The binder covered a surface of a DUF3830 family protein from Hyphomicrobiales that was built mostly from strands and loops, with a small contribution from helices. Surfaces of this kind offer both side chains to pack against and backbone groups that can form hydrogen bonds.

Target sequence: MSKKTLKMSWPAFDASIRIEVYDDKAPTVAGKIWDALPFKTIQSHALITGPMLLATAPVLTLARENLKLYTDVQPGECLYGAGSQNLIICYGGLTEPEGAGIWGKVYPEDLDTLVKVGHKAWANLIAPYGNDELNPLSKRNILVVCERA

Starting sequence of the 94-residue helical minibinder: SDGYLERARAAYDRFEELAEAAAALDDDDDPGARFSVGTRAENARQILVTYLLNQDEEDQEEVADQARELLDRLVSEYDDEQIRDFRDDVNELF

The predicted pose of the binder on its target:
């Protein structure tokens, strides 16, 4: 069984993580993500659901594979949201009563890096918009680079 | 077509519609409607920015110029913070 790894990087944070791609458990979603690599996107963060990174991907699918309830999703598990074409990475407990398909998982060794990225993305989301004196990084576009490792 | 380009164009058209709707909202209008319009505009922005980021460098400049032209017009007509922010994002990234 060959192992597929996606490297996700945030140059502004000097950070990267590795994601195991579940091409057997989520063949349609994971396959489309893999086939779209390399690509770039902008890092956002959930406002309500919890510690959840959101980034729009050039991937469009309605496939529902390897489903879990949000309350069962573990830190490091990667989801796909069709409504906004979101690559979703959980880095803590989620609260909404919803289900999602798991297409990958962040390497255990990279979980601490993931949490740090999550906190920085959250800080960027909630910082006062347009106030460069108080937060010169406020609402700046955080580039994300996705590529095959 | 793979459908992504069509979705990016629809997001661009939807952003224009939402920007006009946001500009038409009164201070006394429903706060939930303002939140909903803002959230959908942000989603449209993210899709469009992602589309632009994944074009060839030459195509990025041409498409970014078209987006700036639309955004400059909308800023002129509506004086809306979200529209100004989106224009600034396009100028920063491209």
């Amino acid at each position: 069984m060959s192992k597929k790894t996606l490297k996700m990087s945030w140059p502004a944070f000097d950070a990267s993580i590795r994601i195991e791609v579940y091409d057997d458990k989520a063949p349609t979603v994971a396959g489309k993500i893999w086939d779209a690599l390399p690509f770039k996107t902008i890092q956002s963060h959930a406002l309500i659901t919890g510690p959840m990174l959101l980034a729009t991907a050039p991937v469009l699918t309605l496939a529902r594979e390897n489903l879990k309830l949000y309350t069962d999703v573990q830190p490091g598990e990667c989801l796909y949201g069709a409504g906004s074409q979101n690559l979703i990475i959980c880095y803590g407990g989620l609260t909404e009563p919803e289900g999602a398909g798991i297409w990958g998982k962040v390497y255990p060794e990279d979980l601490d890096t993931l949490v740090k990225v999550g906190h920085k993305a959250w800080a960027n989301l909630i910082a006062p918009y347009g106030n460069d004196e108080l937060n010169p990084l406020s609402k700046r576009n955080i580039l994300v680079v996705c590529e095959r490792a | 077509s793979d459908g992504y380009l069509e979705r990016a164009r629809a997001a661009y058209d939807r952003f224009e519609e939402l920007a006009e709707a946001a500009a038409a909202l009164d201070d006394d209008d429903d706060p939930g409607a303002r939140f909903s319009v803002g959230t959908r505009a942000e989603n449209a922005r993210q899709i469009l920015v992602t589309y632009l980021l994944n074009q060839d460098e030459e195509d990025q400049e041409e498409v970014a110029d078209q987006a700036r032209e639309l955004l400059d017009r909308l800023v002129s007509e509506y004086d809306d913070e979200q529209i100004r922010d989106f224009r600034d994002d396009v100028n920063e990234l491209f």

Nothing was measured in a laboratory: every structure was predicted, and every outcome was a computed judgment of the interface. Each mutant was made from, and compared with, the incumbent, meaning the best design up to that point. The first incumbent was the starting design, which could not be placed on the target with confidence.

## Mutant 1

The replacements p.Arg7Asn in helix 1 and p.Asp89Glu in helix 4 left the ranking essentially unchanged. One removed a positive charge and the other lengthened an acidic side chain, but the binder's placement remained uncertain, and neither was kept.

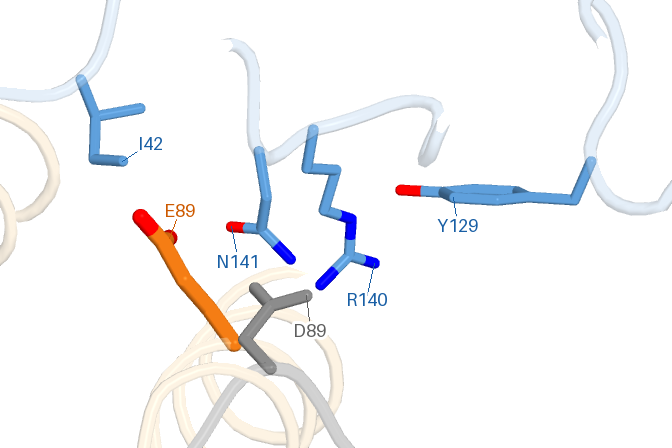
Binder p.Asp89Glu is shown with target Ile42, Tyr129, Arg140 and Asn141, with the old side chain gray, the new one orange and target residues blue. Dashes in these pictures mark polar contacts in a single prediction; a bond that most other predictions lack is treated as absent in the text.

## Mutant 2

With p.Asn54Ile in helix 2 and p.Glu81Tyr in helix 4, the design ranked lower and was set aside. Both exchanged polar side chains for more hydrophobic ones, but without a reliable pose no contact could explain the decline.

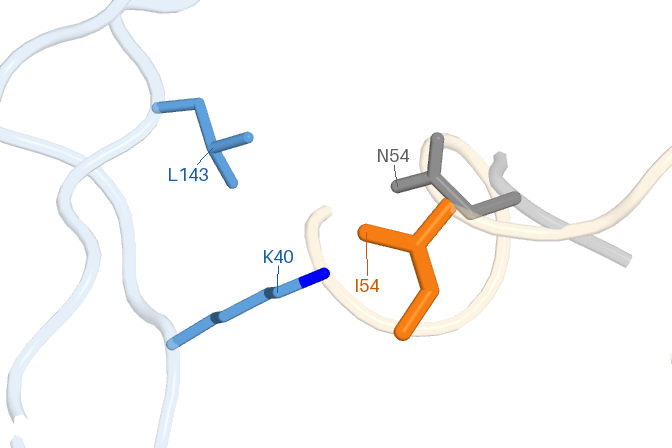
Binder p.Asn54Ile appears with target Lys40 and Leu143, the old binder superimposed on the new pose.

## Mutant 3

The helix 2 pair p.Asn43Gln and p.Leu53Val underperformed in silico. An amide grew longer, while a hydrophobic side chain became shorter and branched nearer the backbone. The pose stayed unresolved, leaving the cause unclear and the starting design in place.

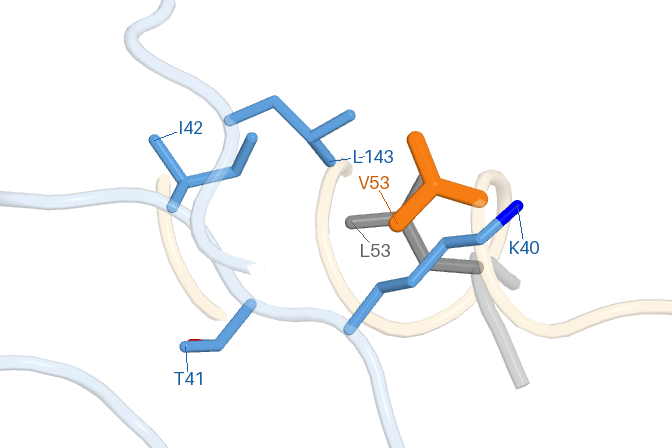
Binder p.Leu53Val is drawn with target Lys40, Thr41, Ile42 and Leu143.

## Mutant 4

The helix 2 pair p.Gln46Asn and p.Ile47Leu outperformed the incumbent in silico, and both were carried forward. A credible pose now emerged, in which binder Leu47 rested against target Thr56 and Gln85 while binder Asn46 grazed Thr56.

Leucine branches farther from the backbone than isoleucine and generally suits helices better, and asparagine is a shorter version of glutamine. Either feature may have helped helix 2 settle against the target's strands, but this mutant did not separate them.

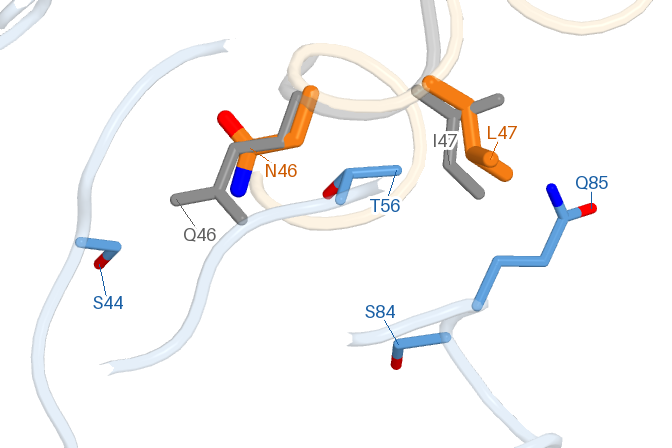
Binder p.Ile47Leu and p.Gln46Asn are shown with target Ser44, Thr56, Ser84 and Gln85.

## Mutant 5

Combining p.Thr50Ser and p.Tyr51Phe in helix 2 gave a design that ranked lower. In the incumbent, binder Thr50 hydrogen-bonded to target Thr41 and lay against Thr56 and Ala57. Binder Tyr51 leaned on target Pro58 and hydrogen-bonded to Gln85.

The mutant had no dependable pose. Serine lacks threonine's methyl group and phenylalanine lacks tyrosine's hydroxyl, so lost packing, lost hydrogen bonding or both may have been responsible.

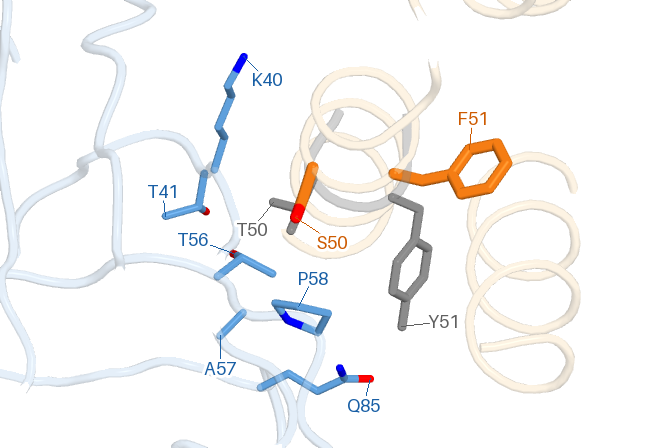
Binder p.Thr50Ser and p.Tyr51Phe appear with target Lys40, Thr41, Thr56, Ala57, Pro58 and Gln85.

## Mutant 6

The mutant carrying p.Leu53Glu in helix 2 and p.Leu93Ile in helix 4 ranked far lower. Binder Leu53 had lain along target Lys40, Thr41 and Ile42, and binder Leu93 against target Ile42 and Asn141. Afterward the binder could not be placed reliably. Shielding a carboxylate from water is costly, which made Glu53 a plausible cause, although the reshaped side chain at 93 could have contributed.

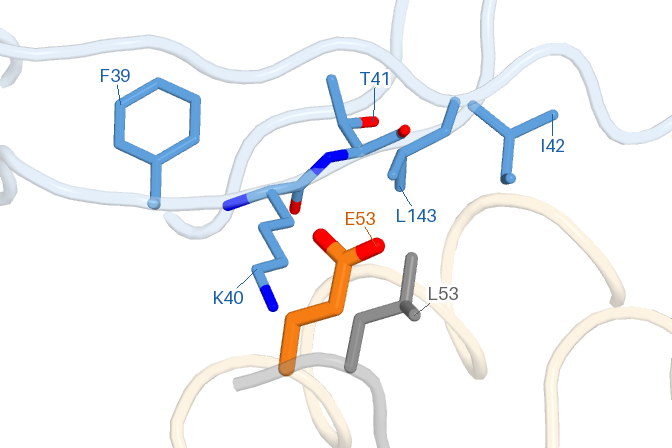
Binder p.Leu53Glu is shown with target Phe39, Lys40, Thr41, Ile42 and Leu143, the mutant superimposed on the earlier pose.

## Mutant 7

With p.Gln82Phe and p.Asp89Thr, both in helix 4, the design ranked higher and became the incumbent. Binder Gln82 had made no lasting contact, whereas Phe82 brushed target Tyr129. Binder Asp89 had only skimmed target Asn141, whereas Thr89 both hydrogen-bonded to it and packed against it, as its hydroxyl and methyl groups allow.

These gains apparently outweighed losses elsewhere: the hydrogen bond from binder Asn43 to target Ser84, and the salt bridge between binder Asp85 and target Arg140.

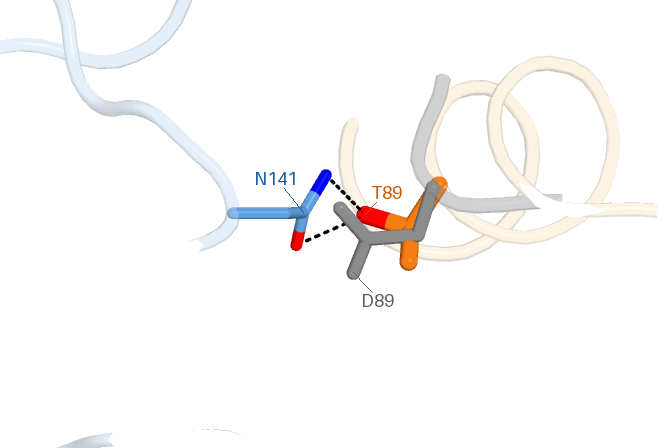
Binder p.Asp89Thr is drawn with target Asn141.

## Mutant 8

Together, p.Glu42Arg and p.Leu53Glu in helix 2 underperformed by a wide margin in silico. Binder Glu42 had no persistent partner on the target, while binder Leu53 had nestled against target Lys40, Thr41, Ile42 and Leu143. The pose again became uncertain. Seeing this with a different companion replacement strengthened the inference that this patch disfavored a negative charge at 53.

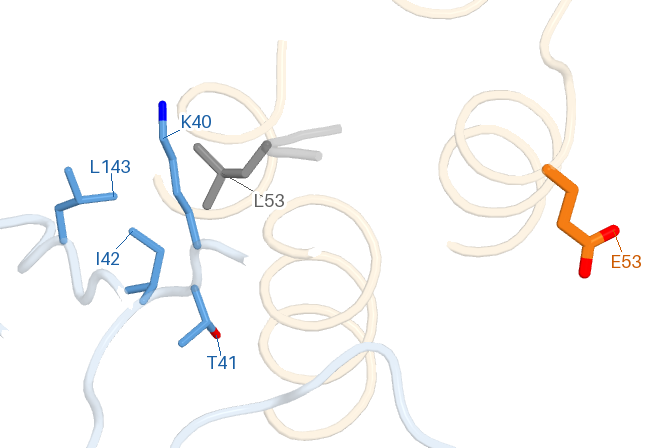
Binder p.Leu53Glu appears with target Lys40, Thr41, Ile42 and Leu143, the mutant overlaid on the earlier pose.

## Mutant 9

A design with p.Asn46Gln and p.Leu47Ile in helix 2, plus p.Asp85Gly and p.Glu92Asp in helix 4, ranked lower. The pose shifted. Binder Ile47 only grazed target Thr56, where leucine had packed against Thr56 and Gln85, and binder Gln46 added just a light touch on target Ser44 to that on Thr56.

Binder Gly85 gave up the aspartate's packing on target Tyr129, and the shorter Asp92 lost the glutamate's hydrogen bond to target Asn141. With both helices affected, no single cause stood out.

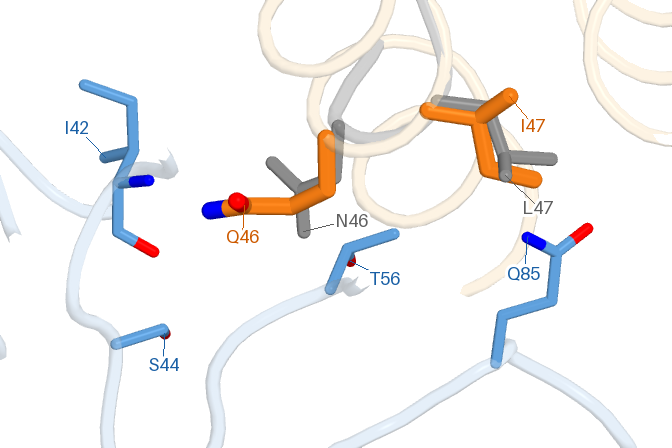
Binder p.Leu47Ile and p.Asn46Gln are shown with target Ile42, Ser44, Thr56 and Gln85.

## Mutant 10

The replacements p.Gly3Glu in helix 1 and p.Asp26Thr in a loop greatly outperformed the incumbent in silico and were kept. Neither position engaged the target consistently before or after, so contacts did not explain the gain. Glutamate favors helices more than flexible glycine does, but better folding of the binder remained a conjecture.

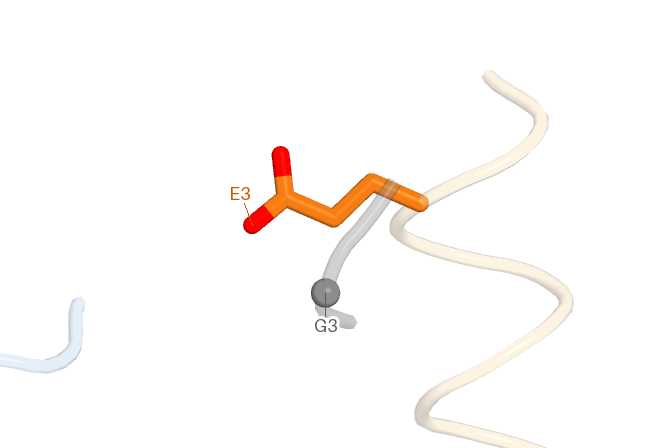
Binder p.Gly3Glu is shown with no target residue near enough to draw.

## Mutant 11

Pairing p.Arg7Met in helix 1 with p.Leu47Ile in helix 2 produced a design that ranked far lower. Binder Met7 packed against target Leu60 and Gln85, where arginine had merely brushed Leu60, and binder Leu93 gained contact with target Asn141.

However, binder Ile47 only skimmed target Thr56 and Gln85, and binder Tyr51 lost both its packing on target Pro58 and its hydrogen bond to Gln85. The new contacts seemingly could not compensate for a loosened helix 2.

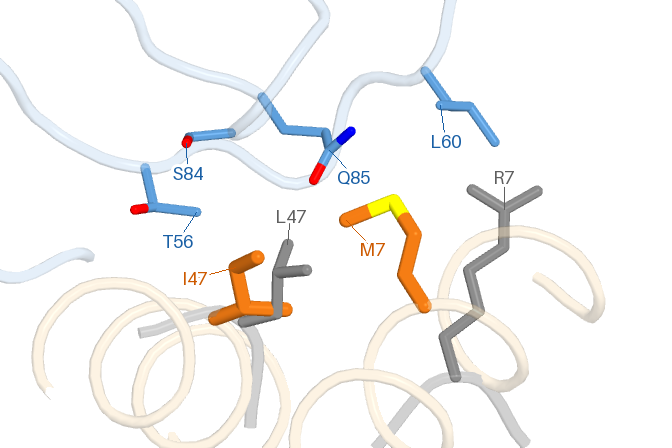
Binder p.Leu47Ile and p.Arg7Met appear with target Thr56, Leu60, Ser84 and Gln85.

## Mutant 12

The combination of p.Thr50Ser and p.Asn54Ala in helix 2 with p.Glu81Asp and p.Phe82Trp in helix 4 underperformed heavily in silico. The binder adopted a different pose. Its Thr50 had hydrogen-bonded to target Thr41 and packed against Thr56, Ala57 and Pro58, whereas Ser50 only grazed Thr56. Binder Ala54, lacking an amide, lost the hydrogen bond to the backbone of target Lys40, along with packing on Phe39.

Binder Asp81 no longer held target Tyr129. The bulky Trp82 spread across target Tyr129, Lys139, Arg140 and Asn141, but that broader contact did not rescue the design.

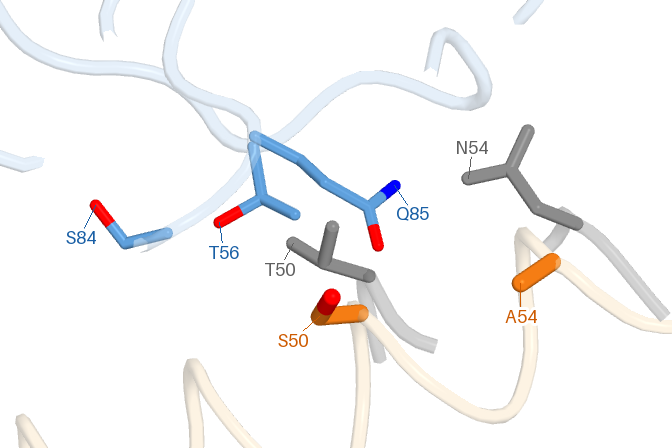
Binder p.Thr50Ser and p.Asn54Ala are drawn with target Thr56, Ser84 and Gln85, the old binder overlaid on the new pose.

## Mutant 13

With p.Arg7Met in helix 1, p.Asn46Val in helix 2, and p.Glu81Asp and p.Leu93Phe in helix 4, the design ranked far lower. Binder Arg7 and Asn46 had lightly touched target Leu60 and Thr56, respectively, while binder Glu81 and Leu93 had rested on target Tyr129 and Ile42. No trustworthy pose remained to reveal the cause, though valine is a poor helix former and phenylalanine might have crowded Ile42.

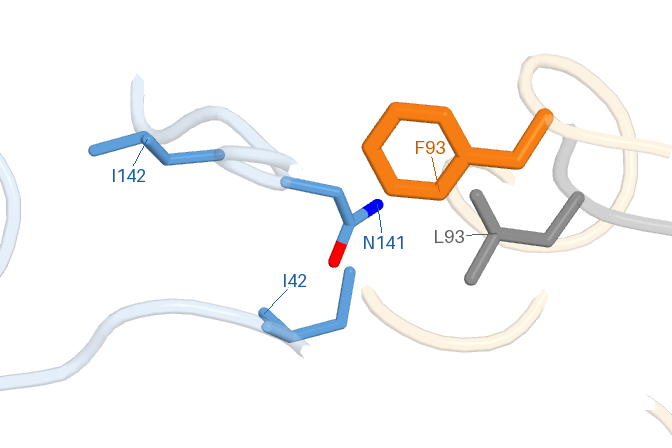
Binder p.Leu93Phe is shown with target Ile42, Asn141 and Ile142, the mutant superimposed on the earlier pose.

## Mutant 14

The mutant bearing p.Glu16Leu in helix 1 and p.Asn46Gln in helix 2 underperformed sharply in silico. Binder position 16 stayed off the interface, Gln46 grazed target Thr56 as asparagine had, and binder Leu93 gained packing on target Asn141. Nothing in these contacts accounted for so large a drop.

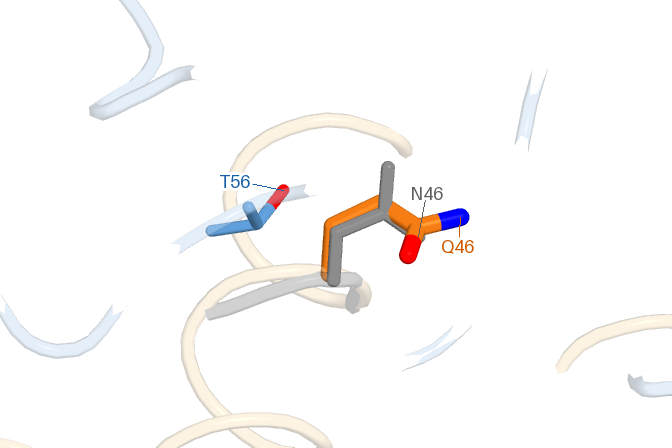
Binder p.Asn46Gln appears with target Thr56.

## Mutant 15

The replacements p.Arg7Gly, p.Arg40Gln, p.Ala67Val and p.Glu81Asp, in helices 1 through 4 respectively, ranked higher together and were all carried forward. Binder Gly7 gave up a faint contact with target Leu60, and binder positions 40 and 67 remained without regular partners. Asp81 packed against target Tyr129 as glutamate had.

The gains appeared at unchanged residues. Binder Phe35 settled onto target Ile48, and binder Asn43 hydrogen-bonded to target Asn86 and the Ser84 backbone, although binder Leu93 left target Ile42. This suggested an indirect improvement in the seating of helix 2, not traceable to any one replacement.

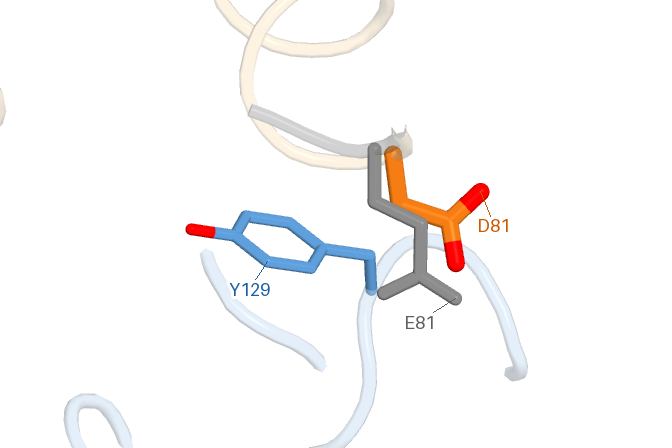
Binder p.Glu81Asp is drawn with target Tyr129.

## Mutant 16

Introducing p.Arg45Lys and p.Asn46Arg into helix 2 made the design rank lower. Binder Lys45 lost the hydrogen bond that the longer arginine had made to target Asn141. Binder Asn46 had by now acquired packing and a backbone hydrogen bond with target Thr56, whereas Arg46 only skimmed target Ser44, Leu54, Thr56 and Asn86.

The newly gained contacts of binder Phe35 and Asn43 also vanished, though Leu93 returned to target Ile42. Arginine may have been too large at 46 for the helix to sit closely.

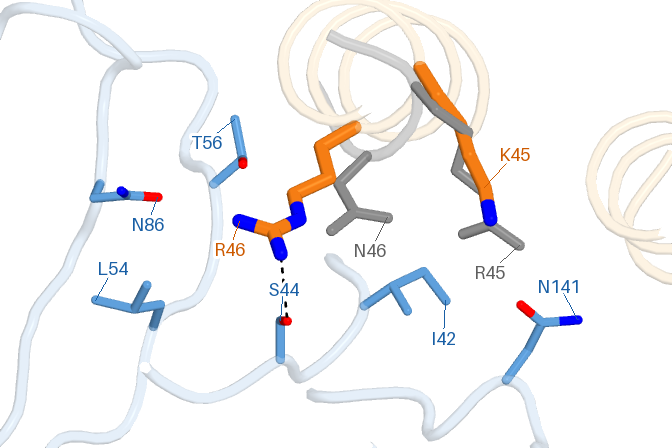
Binder p.Asn46Arg and p.Arg45Lys are shown with target Ile42, Ser44, Leu54, Thr56, Asn86 and Asn141.

## Mutant 17

A design with p.Leu47Ile in helix 2 and p.Phe82Leu in helix 4 ranked far lower. Binder Ile47 kept the packing on target Thr56 and Gln85 this time, but Leu82 lost the contact between Phe82 and target Tyr129. Elsewhere, binder Phe35 left target Ile48, and binder Asn43 and Arg45 lost their hydrogen bonds to target Asn86 and Asn141, respectively. Either the missing aromatic ring or a subtly disturbed helix 2 could have been responsible.

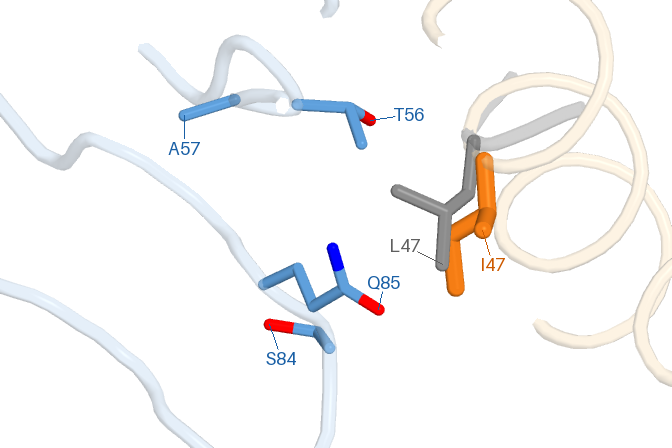
Binder p.Leu47Ile appears with target Thr56, Ala57, Ser84 and Gln85.

## Mutant 18

Together, p.Phe35Ile, p.Leu47Asn and p.Tyr51Arg in helix 2 and p.Phe82Tyr in helix 4 underperformed greatly in silico. Binder Ile35 lost the phenylalanine's packing on the target's Leu47 and Ile48. The binder's polar Asn47 only brushed target Thr56 and Gln85, and its Arg51 lost target Pro58 and merely skimmed Gln85. Binder Asn43 and Asn46 also lost their hydrogen bonds to the target.

Because binder Tyr82 still lay against target Tyr129, the loss of well-fitting nonpolar surface along helix 2 seemed the likelier cause.

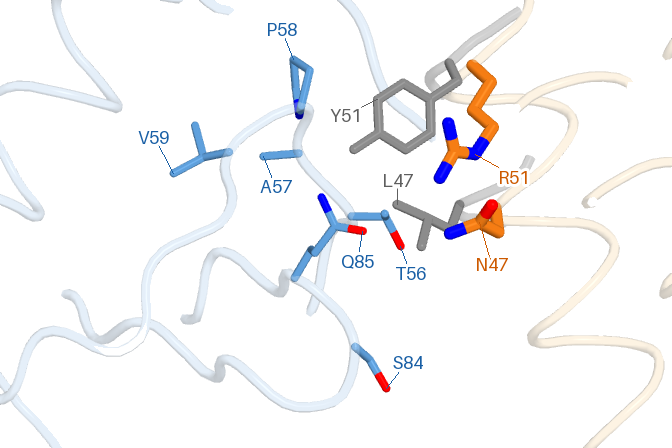
Binder p.Leu47Asn and p.Tyr51Arg are drawn with target Thr56, Ala57, Pro58, Val59, Ser84 and Gln85.

## What the predictions favored

Mutant 15 was the best design overall, ranking far higher than the start and having a confidently predicted interface. It carried the replacements from mutants 4, 7, 10 and 15.

Final sequence: SDEYLEGARAAYDRFEELAEAAAALTDDDDPGARFSVGTQAENARNLLVTYLLNQDEEDQEEVADQVRELLDRLVSEYDDDFIRDFRDTVNELF

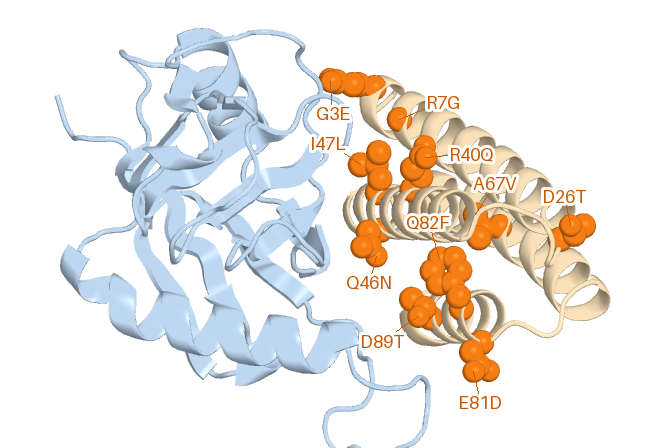
The whole final complex is shown with the target pale blue, the binder pale orange and the side chains that differ from the start as orange spheres.

Every mutant combined several replacements, so the preferences of individual positions remained inferences. The predictions favored helix 2 as the center of the interface, with a compact amide at binder position 46 beside target Thr56 and leucine at 47 against Thr56 and Gln85. Threonine at 50 and tyrosine at 51 each combined packing around target Pro58 with hydrogen bonding. A hydrophobic leucine at 53 and an amide at 54 covered the target strand from Phe39 to Ile42.

Around this center, binder Phe35 met target Leu47 and Ile48, while binder Asn43 and Arg45 supplied hydrogen bonds. Binder Tyr4 and Val49, never varied, rested on target Pro58 and Ile42. On helix 4, the favored arrangement placed an aromatic ring at 82 against target Tyr129, flanked by binder Asp81 and Asp85, and a small hydroxyl-bearing side chain at 89 against target Asn141.

The changes to avoid, judging from the lower-ranked mutants, were glutamate at binder position 53, isoleucine or asparagine at 47, longer side chains or valine at 46, serine at 50, and loss of the tyrosine at 51 or the amide at 54. Above all, the predictions favored preserving the close fit of helix 2 over adding contacts elsewhere at its expense.